Nanobody substitutions against a DUF4287 protein

The target is a DUF4287 domain-containing protein from Pedobacter sp. KBW06.

Target sequence: MSFQAYLKTIKEKTGLGPVDFKKIADEKGFSENGQLKTNIKATEIVNWLKQDFELGHGHAMAVYALLKGIKDEKSA

Starting nanobody, numbered sequentially: QVQLVESGGGSAQPGGSLRLSCAVSGSISSYYAAGWFRQAPGKQRELVARIFDEDGSTNYADSVKGRFTISRDNGWNTVYLQSNSLKPEDSAVYYCNVIARLPGGTAYDPYWGQGTQVTVSS

Co-folded model of the target and the binder:
Amino acid sequence: MSFQAYLKTIKEKTGLGPVDFKKIADEKGFSENGQLKTNIKATEIVNWLKQDFELGHGHAMAVYALLKGIKDEKSA
Amino acid sequence: QVQLVESGGGSAQPGGSLRLSCAVSGSISSYYAAGWFRQAPGKQRELVARIFDEDGSTNYADSVKGRFTISRDNGWNTVYLQSNSLKPEDSAVYYCNVIARLPGGTAYDPYWGQGTQVTVSS
């Protein structure tokens, strides 16, 4: 499944896109300017997204990749 | 404490309309967004619509575009879903959601109502 397909499903499930997750992550203290702080672990982000937005593991990992800077909203 | 209470559900004929309301009570410091979700028996809860505080923008599930409209009053005391051209497949429990920061809180968190039943006859 492509990264864009993950983003599409995330938006269908939550109504939120990459900008929204970056802003909310900044407010929670996980990131700064949409980029994860160096000490934040993938498990913290995945657990947050599963708890607050009911995302499955693969979709939560896709948001993690976005916040980590491994992927962006144009990635294939 | 924050409480969300949905109302306005009930029975409708195909092609009919219902207006759902979500009363938001309690102290809220700021809103990020509100939304309506729905859950039919044996299915997962799905997004219906969202409205954002910053710019008033909205997004909708493809299944309701052109038929449903999300809105809110000034102050976010009530969030609405105007549900037109109803179909039997719209039958579900409808849940209100807000993403908001409370006084003394440092984060946006989601809050949910208890739901209101919408039943469209087949």

All structures and changes in binding described here were predicted by computation, not measured.

Round 1. The first variant was Y32W/A107W. In CDR1, Y32 hydrogen-bonded to target D20 and lay against D20, K23 and I24, while A107 in CDR3 touched target K28. The predicted effect was strongly negative. No reliable binding pose emerged, perhaps because one or both tryptophans were too bulky.

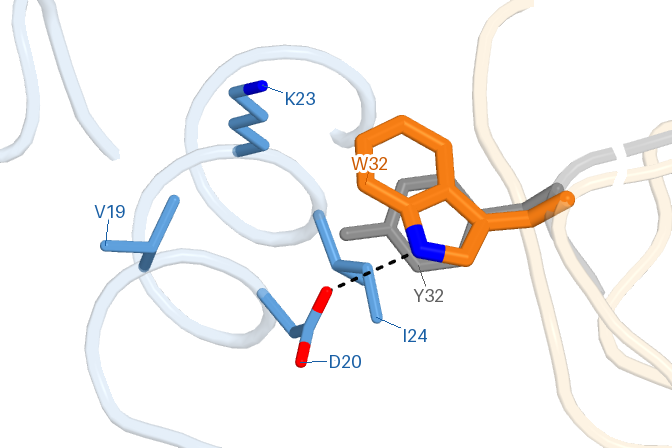
Y32W beside target D20, K23 and I24, with the old side chain gray, the new one orange and target residues blue. In every panel, a dashed line is a polar contact in that particular model; only those that persist from model to model count as bonds in the text.

Round 2. R50Y replaced a CDR2 arginine that hydrogen-bonded to the backbone of target T14 and rested on G15 and L16. This had a large negative predicted effect, and the nanobody could not be placed with confidence. A rigid ring probably could not reproduce arginine's reach to that backbone.

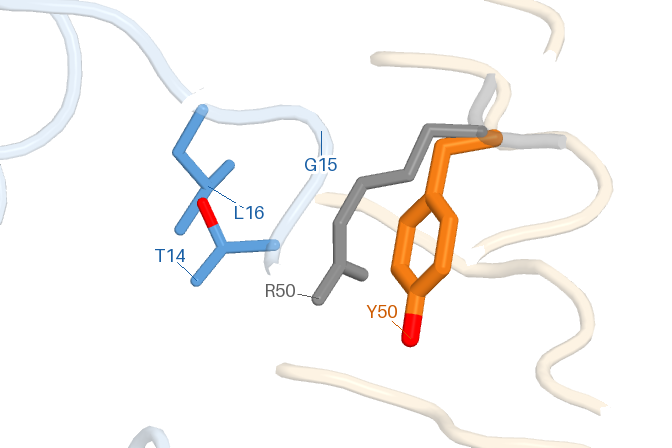
R50Y laid onto the earlier pose, with target T14, G15 and L16.

Round 3. R101H/Y108R changed two CDR3 residues: R101, salt-bridged to target E27, and Y108, which covered target I24 and E27. The predicted effect was sharply negative. H101 made no stable contact, and R108 touched only E27. Losing the salt bridge, the hydrophobic cover on I24, or both may have been responsible.

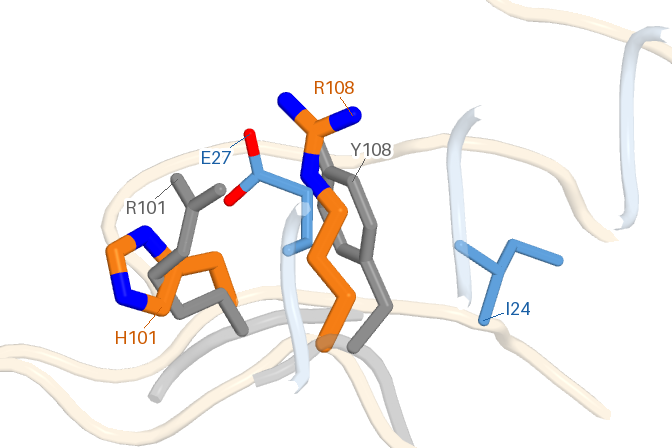
Y108R and R101H with target I24 and E27.

Round 4. Next came F52M/P110D. F52 in CDR2 sat against target L16 and D20, and P110 in CDR3 against target D52. The predicted effect was heavily negative, with no dependable pose. An aspartate beside target D52 could have been repelled, though the methionine may also have contributed.

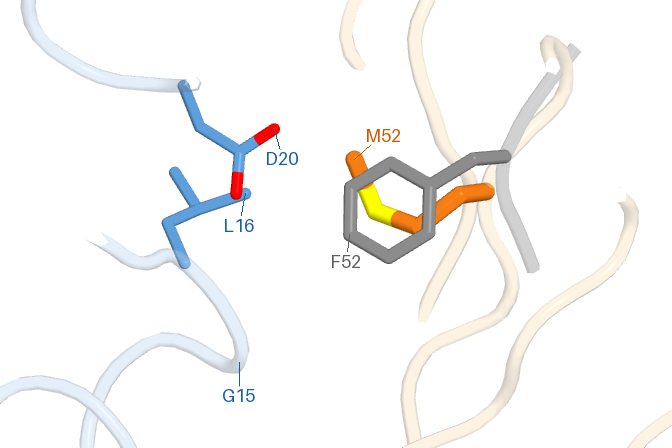
F52M near target G15, L16 and D20.

Round 5. R50Q revisited the arginine on target T14, G15 and L16. Its predicted effect was negative. Glutamine kept the T14 hydrogen bond and G15 contact but missed L16, suggesting that length mattered too. Framework L47 gained a backbone hydrogen bond to target E12, while F52 left target D20 and N59 lost its hydrogen bond to target G15.

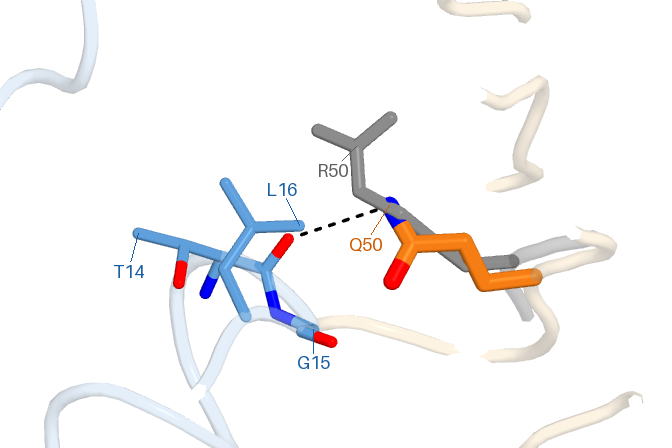
R50Q with target T14, G15 and L16.

Round 6. I99L/A107S altered CDR3 where I99 touched target L16 and A107 touched target K28. The predicted effect was positive, and this became the incumbent. L99 reached target F53 as well as L16, and S107 stayed against K28. Leucine's shape may have suited that hydrophobic patch better, but the two substitutions were not tested separately.

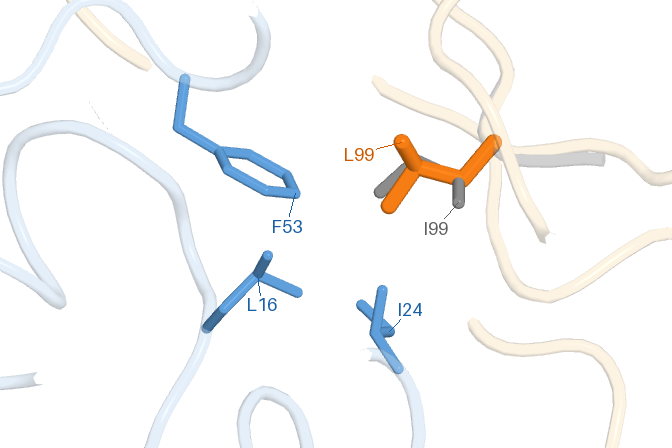
I99L among target L16, I24 and F53.

Round 7. N59Y replaced a CDR2 asparagine that touched target G15 and hydrogen-bonded to its backbone. With a positive predicted effect, it was carried forward. Y59 gave up the hydrogen bond but spanned target K11 and G15, while L47 lost contact with G15. The ring probably gained by covering the exposed glycine and the lysine's hydrocarbon stem.

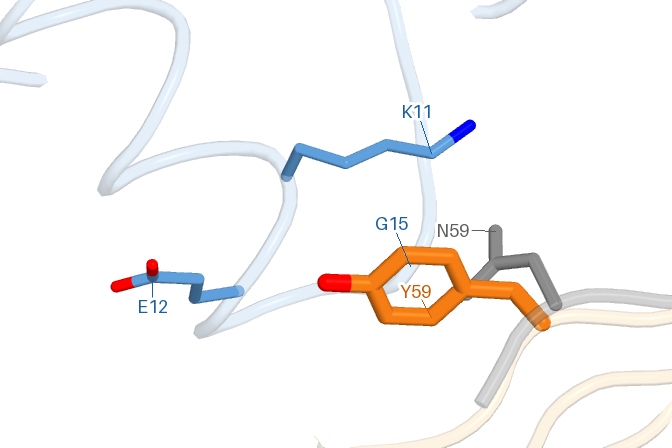
N59Y with target K11, E12 and G15.

Round 8. In Y31F/F52L, Y31 of CDR1 had no lasting target contact, and F52 now touched only target L16. The predicted effect was neutral, so the incumbent stayed. F31 made no stable contact either, and L52 just grazed target L16 and D20. R50 and L99 lost L16, while L47 gained target K13. A ring at 52 appeared dispensable.

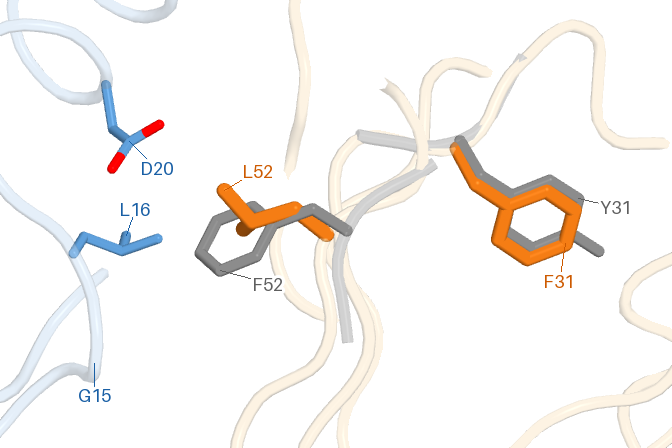
F52L and Y31F with target G15, L16 and D20.

Round 9. Y59F removed the hydroxyl from the ring lying on target K11 and G15. The predicted effect was negligible, and Y59 was retained. Phenylalanine kept those contacts and added target E12, suggesting that the ring mattered more than the hydroxyl.

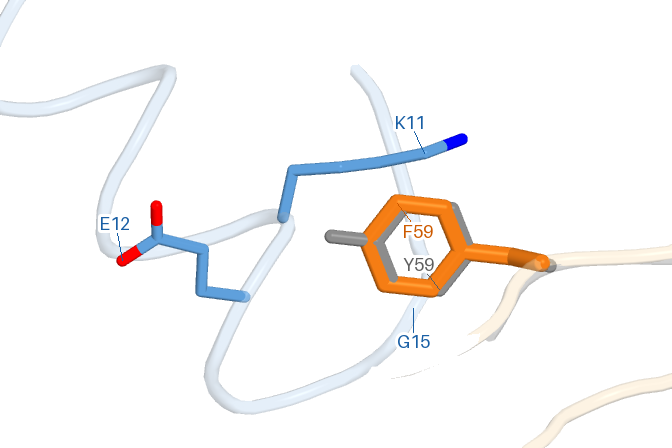
Y59F with target K11, E12 and G15.

Round 10. E54S/Y59N/T106P/S107A came next. The nanobody's E54, in CDR2, formed a salt bridge with target K23. Y59 covered target K11 and G15, T106 brushed E27 and K28, and S107 touched K28. Together the substitutions had a strongly negative predicted effect. S54 lost contact and N59 only skimmed K11, while the CDR3 contacts changed little. The lost salt bridge and ring were the likeliest causes.

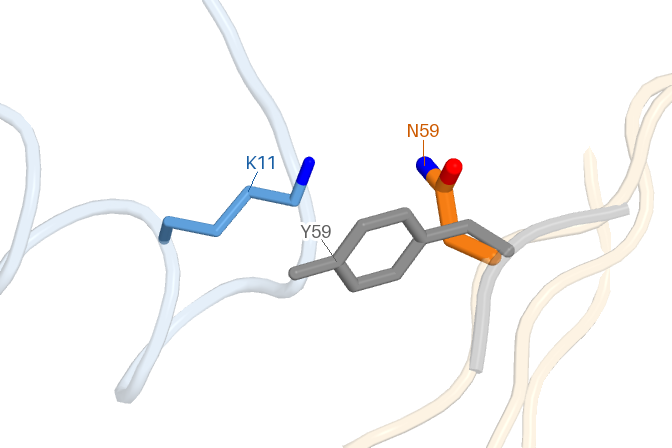
Y59N beside target K11, with the earlier binder laid onto the new pose.

Round 11. Y32F/F52M/L99I/P110A involved Y32 on target D20, K23 and I24, F52 on L16, L99 on L16 and F53, and P110 on D52. The predicted effect was large and negative. F32 lost the D20 hydrogen bond, I99 and R50 lost L16, and A110 hardly reached D52, though M52 stayed on L16. New contacts from L47 to target K13 and from Y108's backbone to target K28 apparently did not offset these scattered losses.

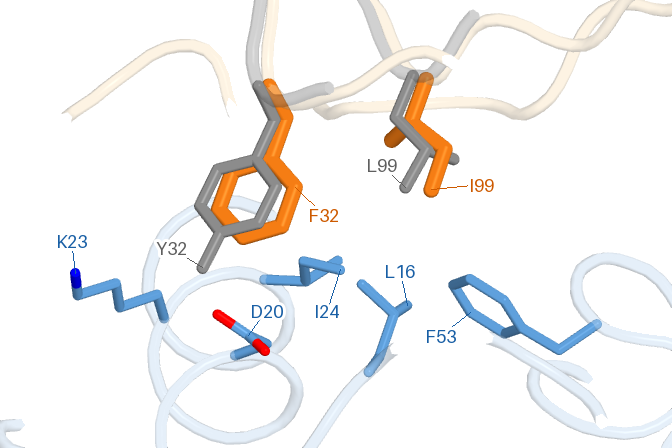
Y32F and L99I with target L16, D20, K23, I24 and F53.

Round 12. R50Q was tried on the current incumbent, where R50 still engaged target T14, G15 and L16. This time the predicted effect was strongly negative. Only the T14 hydrogen bond survived at that position, and Y59 also lost G15. Arginine may have helped seat its neighbors against this target loop.

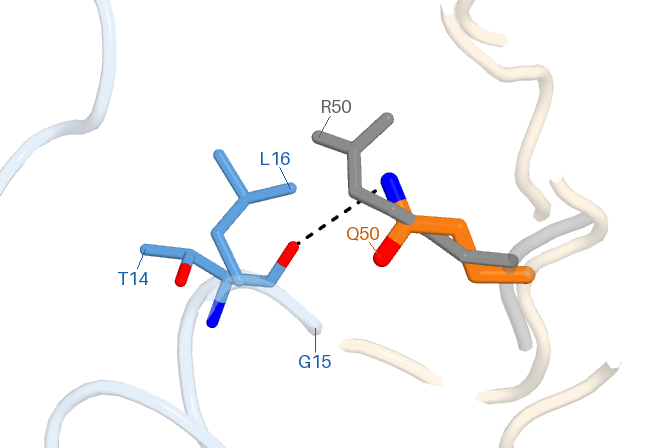
R50Q near target T14, G15 and L16.

Round 13. Y59R/R101Y/D109L/P110T replaced Y59 on target K11 and G15, P110 on target D52, and the residues that salt-bridged to target E27 (R101) and K28 (D109). D109 also sat near the like-charged D52. The predicted effect was severely negative, and no trustworthy pose was found. Removing both salt bridges may have outweighed any relief from repulsion.

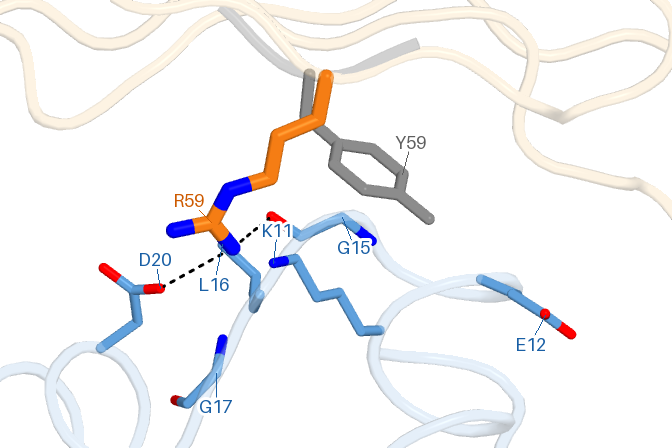
Y59R with target K11, E12, G15, L16, G17 and D20.

Round 14. Y59W/Y108Q exchanged the tyrosine on target K11 and G15 and the one on target E27. A large negative predicted effect followed. W59 touched K11 and E12 but left G15, and Q108 traded packing for a backbone hydrogen bond to E27. Y32 lost target I24 and R50 lost L16, so either substitution may have shifted the whole fit.

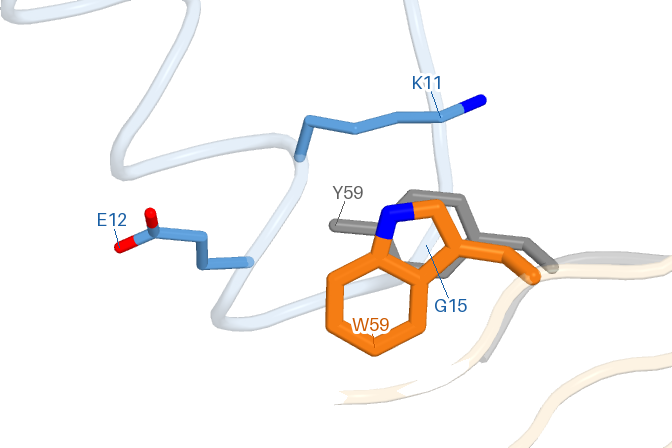
Y59W with target K11, E12 and G15.

Round 15. Y32T replaced the tyrosine that hydrogen-bonded to target D20 and contacted K23 and I24. The predicted effect was strongly negative, leaving the pose unresolved. Threonine has a hydroxyl too, but was probably too short to cover this helix face.

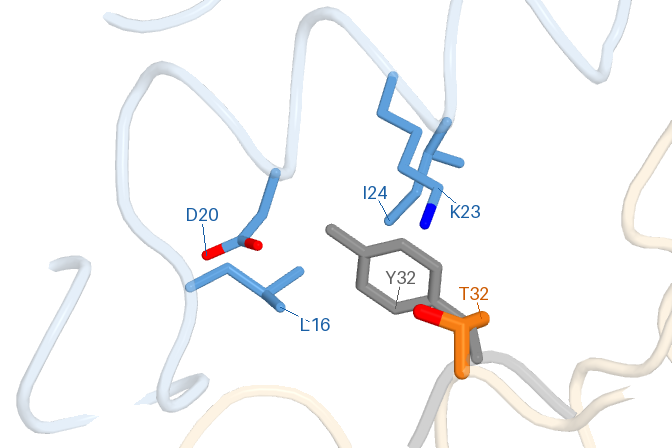
Y32T with target L16, D20, K23 and I24.

Round 16. Y32F/F52H/Y59K/Y108H changed the rings on target D20, K23 and I24 (Y32), L16 (F52), K11 and G15 (Y59), and E27 (Y108). The net predicted effect was neutral, and the incumbent stood. All kept their packing partners. F32 lost the D20 hydrogen bond, but H52 supplied one, and H108 hydrogen-bonded to E27. L47 gained target K13 and S107 gained E27. Gains and losses plausibly canceled, with lysine's long chain standing in for the ring at 59.

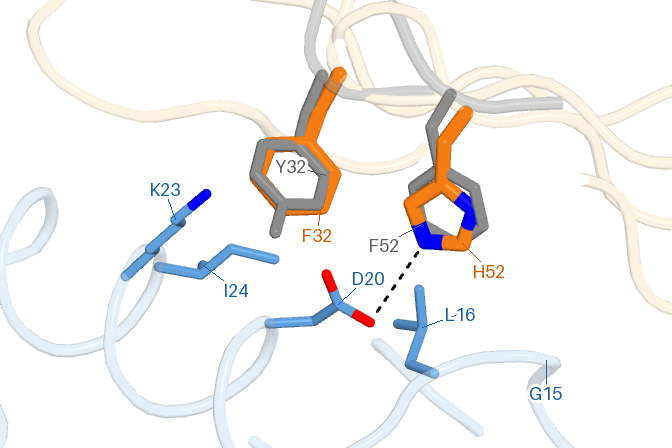
Y32F and F52H with target G15, L16, D20, K23 and I24.

Round 17. In F52W/L99N/T106A/Y108L, F52 and L99 had shared target L16, L99 also met F53, T106 lightly touched E27 and K28, and Y108 lay on E27. The predicted effect was sharply negative, without a credible pose. Polar asparagine on a hydrophobic patch and tryptophan's bulk were both plausible causes.

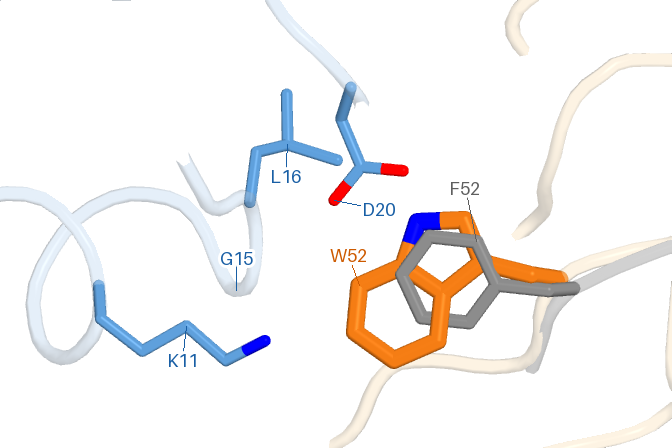
F52W laid onto the earlier pose, with target K11, G15, L16 and D20.

Round 18. F52H/Y59I replaced the rings on target L16 and on target K11 and G15. The predicted effect was negative. I59 kept its partners, but H52 only brushed G15, L16 and D20, without the hydrogen bond seen in round 16. Histidine's usefulness seemed to depend on its surroundings, though isoleucine may also have fitted less well.

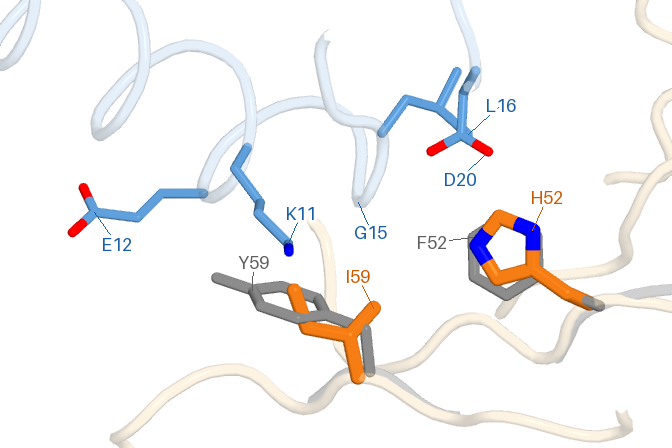
Y59I and F52H with target K11, E12, G15, L16 and D20.

Round 19. F52L/R101N/L102R/G105S changed F52 on target L16, R101 with its salt bridge to target E27, and two CDR3 residues without stable contacts. The predicted effect was positive, making this the incumbent. L52 grazed target L16 and D20, N101 hydrogen-bonded to E27, and R102 and S105 stayed unengaged. T106 gained a backbone-to-backbone hydrogen bond with target K28 and L47 reached K13, while L99 lost L16 and S107 stopped packing against K28. CDR3 may have settled more favorably, but no single substitution could be credited.

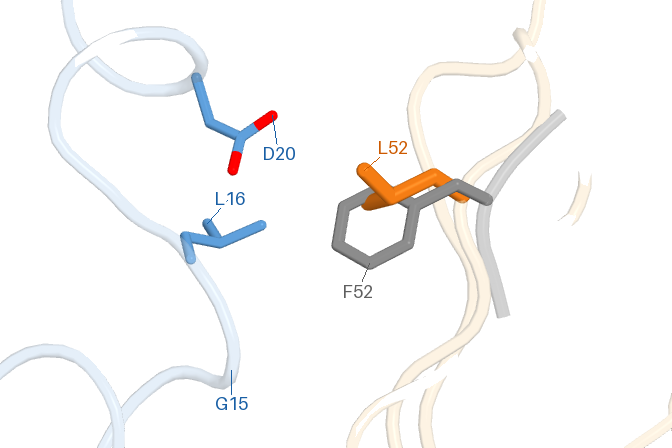
F52L with target G15, L16 and D20.

The best design overall carried F52L/N59Y/I99L/R101N/L102R/G105S/A107S. Its modelled interface was confident, and its predicted effect relative to the start was strongly positive.

Final sequence: QVQLVESGGGSAQPGGSLRLSCAVSGSISSYYAAGWFRQAPGKQRELVARILDEDGSTYYADSVKGRFTISRDNGWNTVYLQSNSLKPEDSAVYYCNVLANRPGSTSYDPYWGQGTQVTVSS

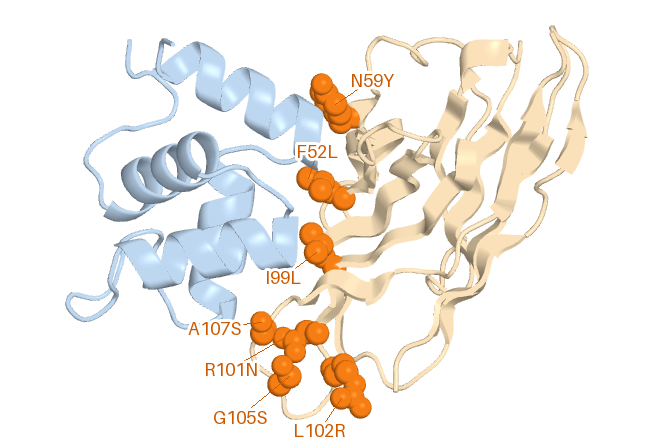
The final complex, with the target pale blue, the nanobody pale orange and side chains that differ from the start as orange spheres.

The predictions favored keeping R50 against the target's T14–L16 loop and a tyrosine-sized ring at nanobody position 32, across target D20, K23 and I24. Position 59 did well with tyrosine or phenylalanine over target K11 and G15. Leucine at 99 against target F53 and a hydrogen-bonding residue at 101 facing E27 were favored within combinations, and position 52 tolerated leucine.

The final model also retained Y108 on target I24 and E27, P110 on target D52, and salt bridges from nanobody R45 to target E54, nanobody E54 to target K23, and nanobody D109 to target K28. T106 and S107 hydrogen-bonded to K28. None of these positions was tested alone.

The clearest things to avoid were replacing R50 and shrinking Y32. Tryptophan at 32, 52, 59 or 107, a polar residue at 99, and replacement of P110 appeared only in combinations with negative predicted effects, so the evidence against each was weaker.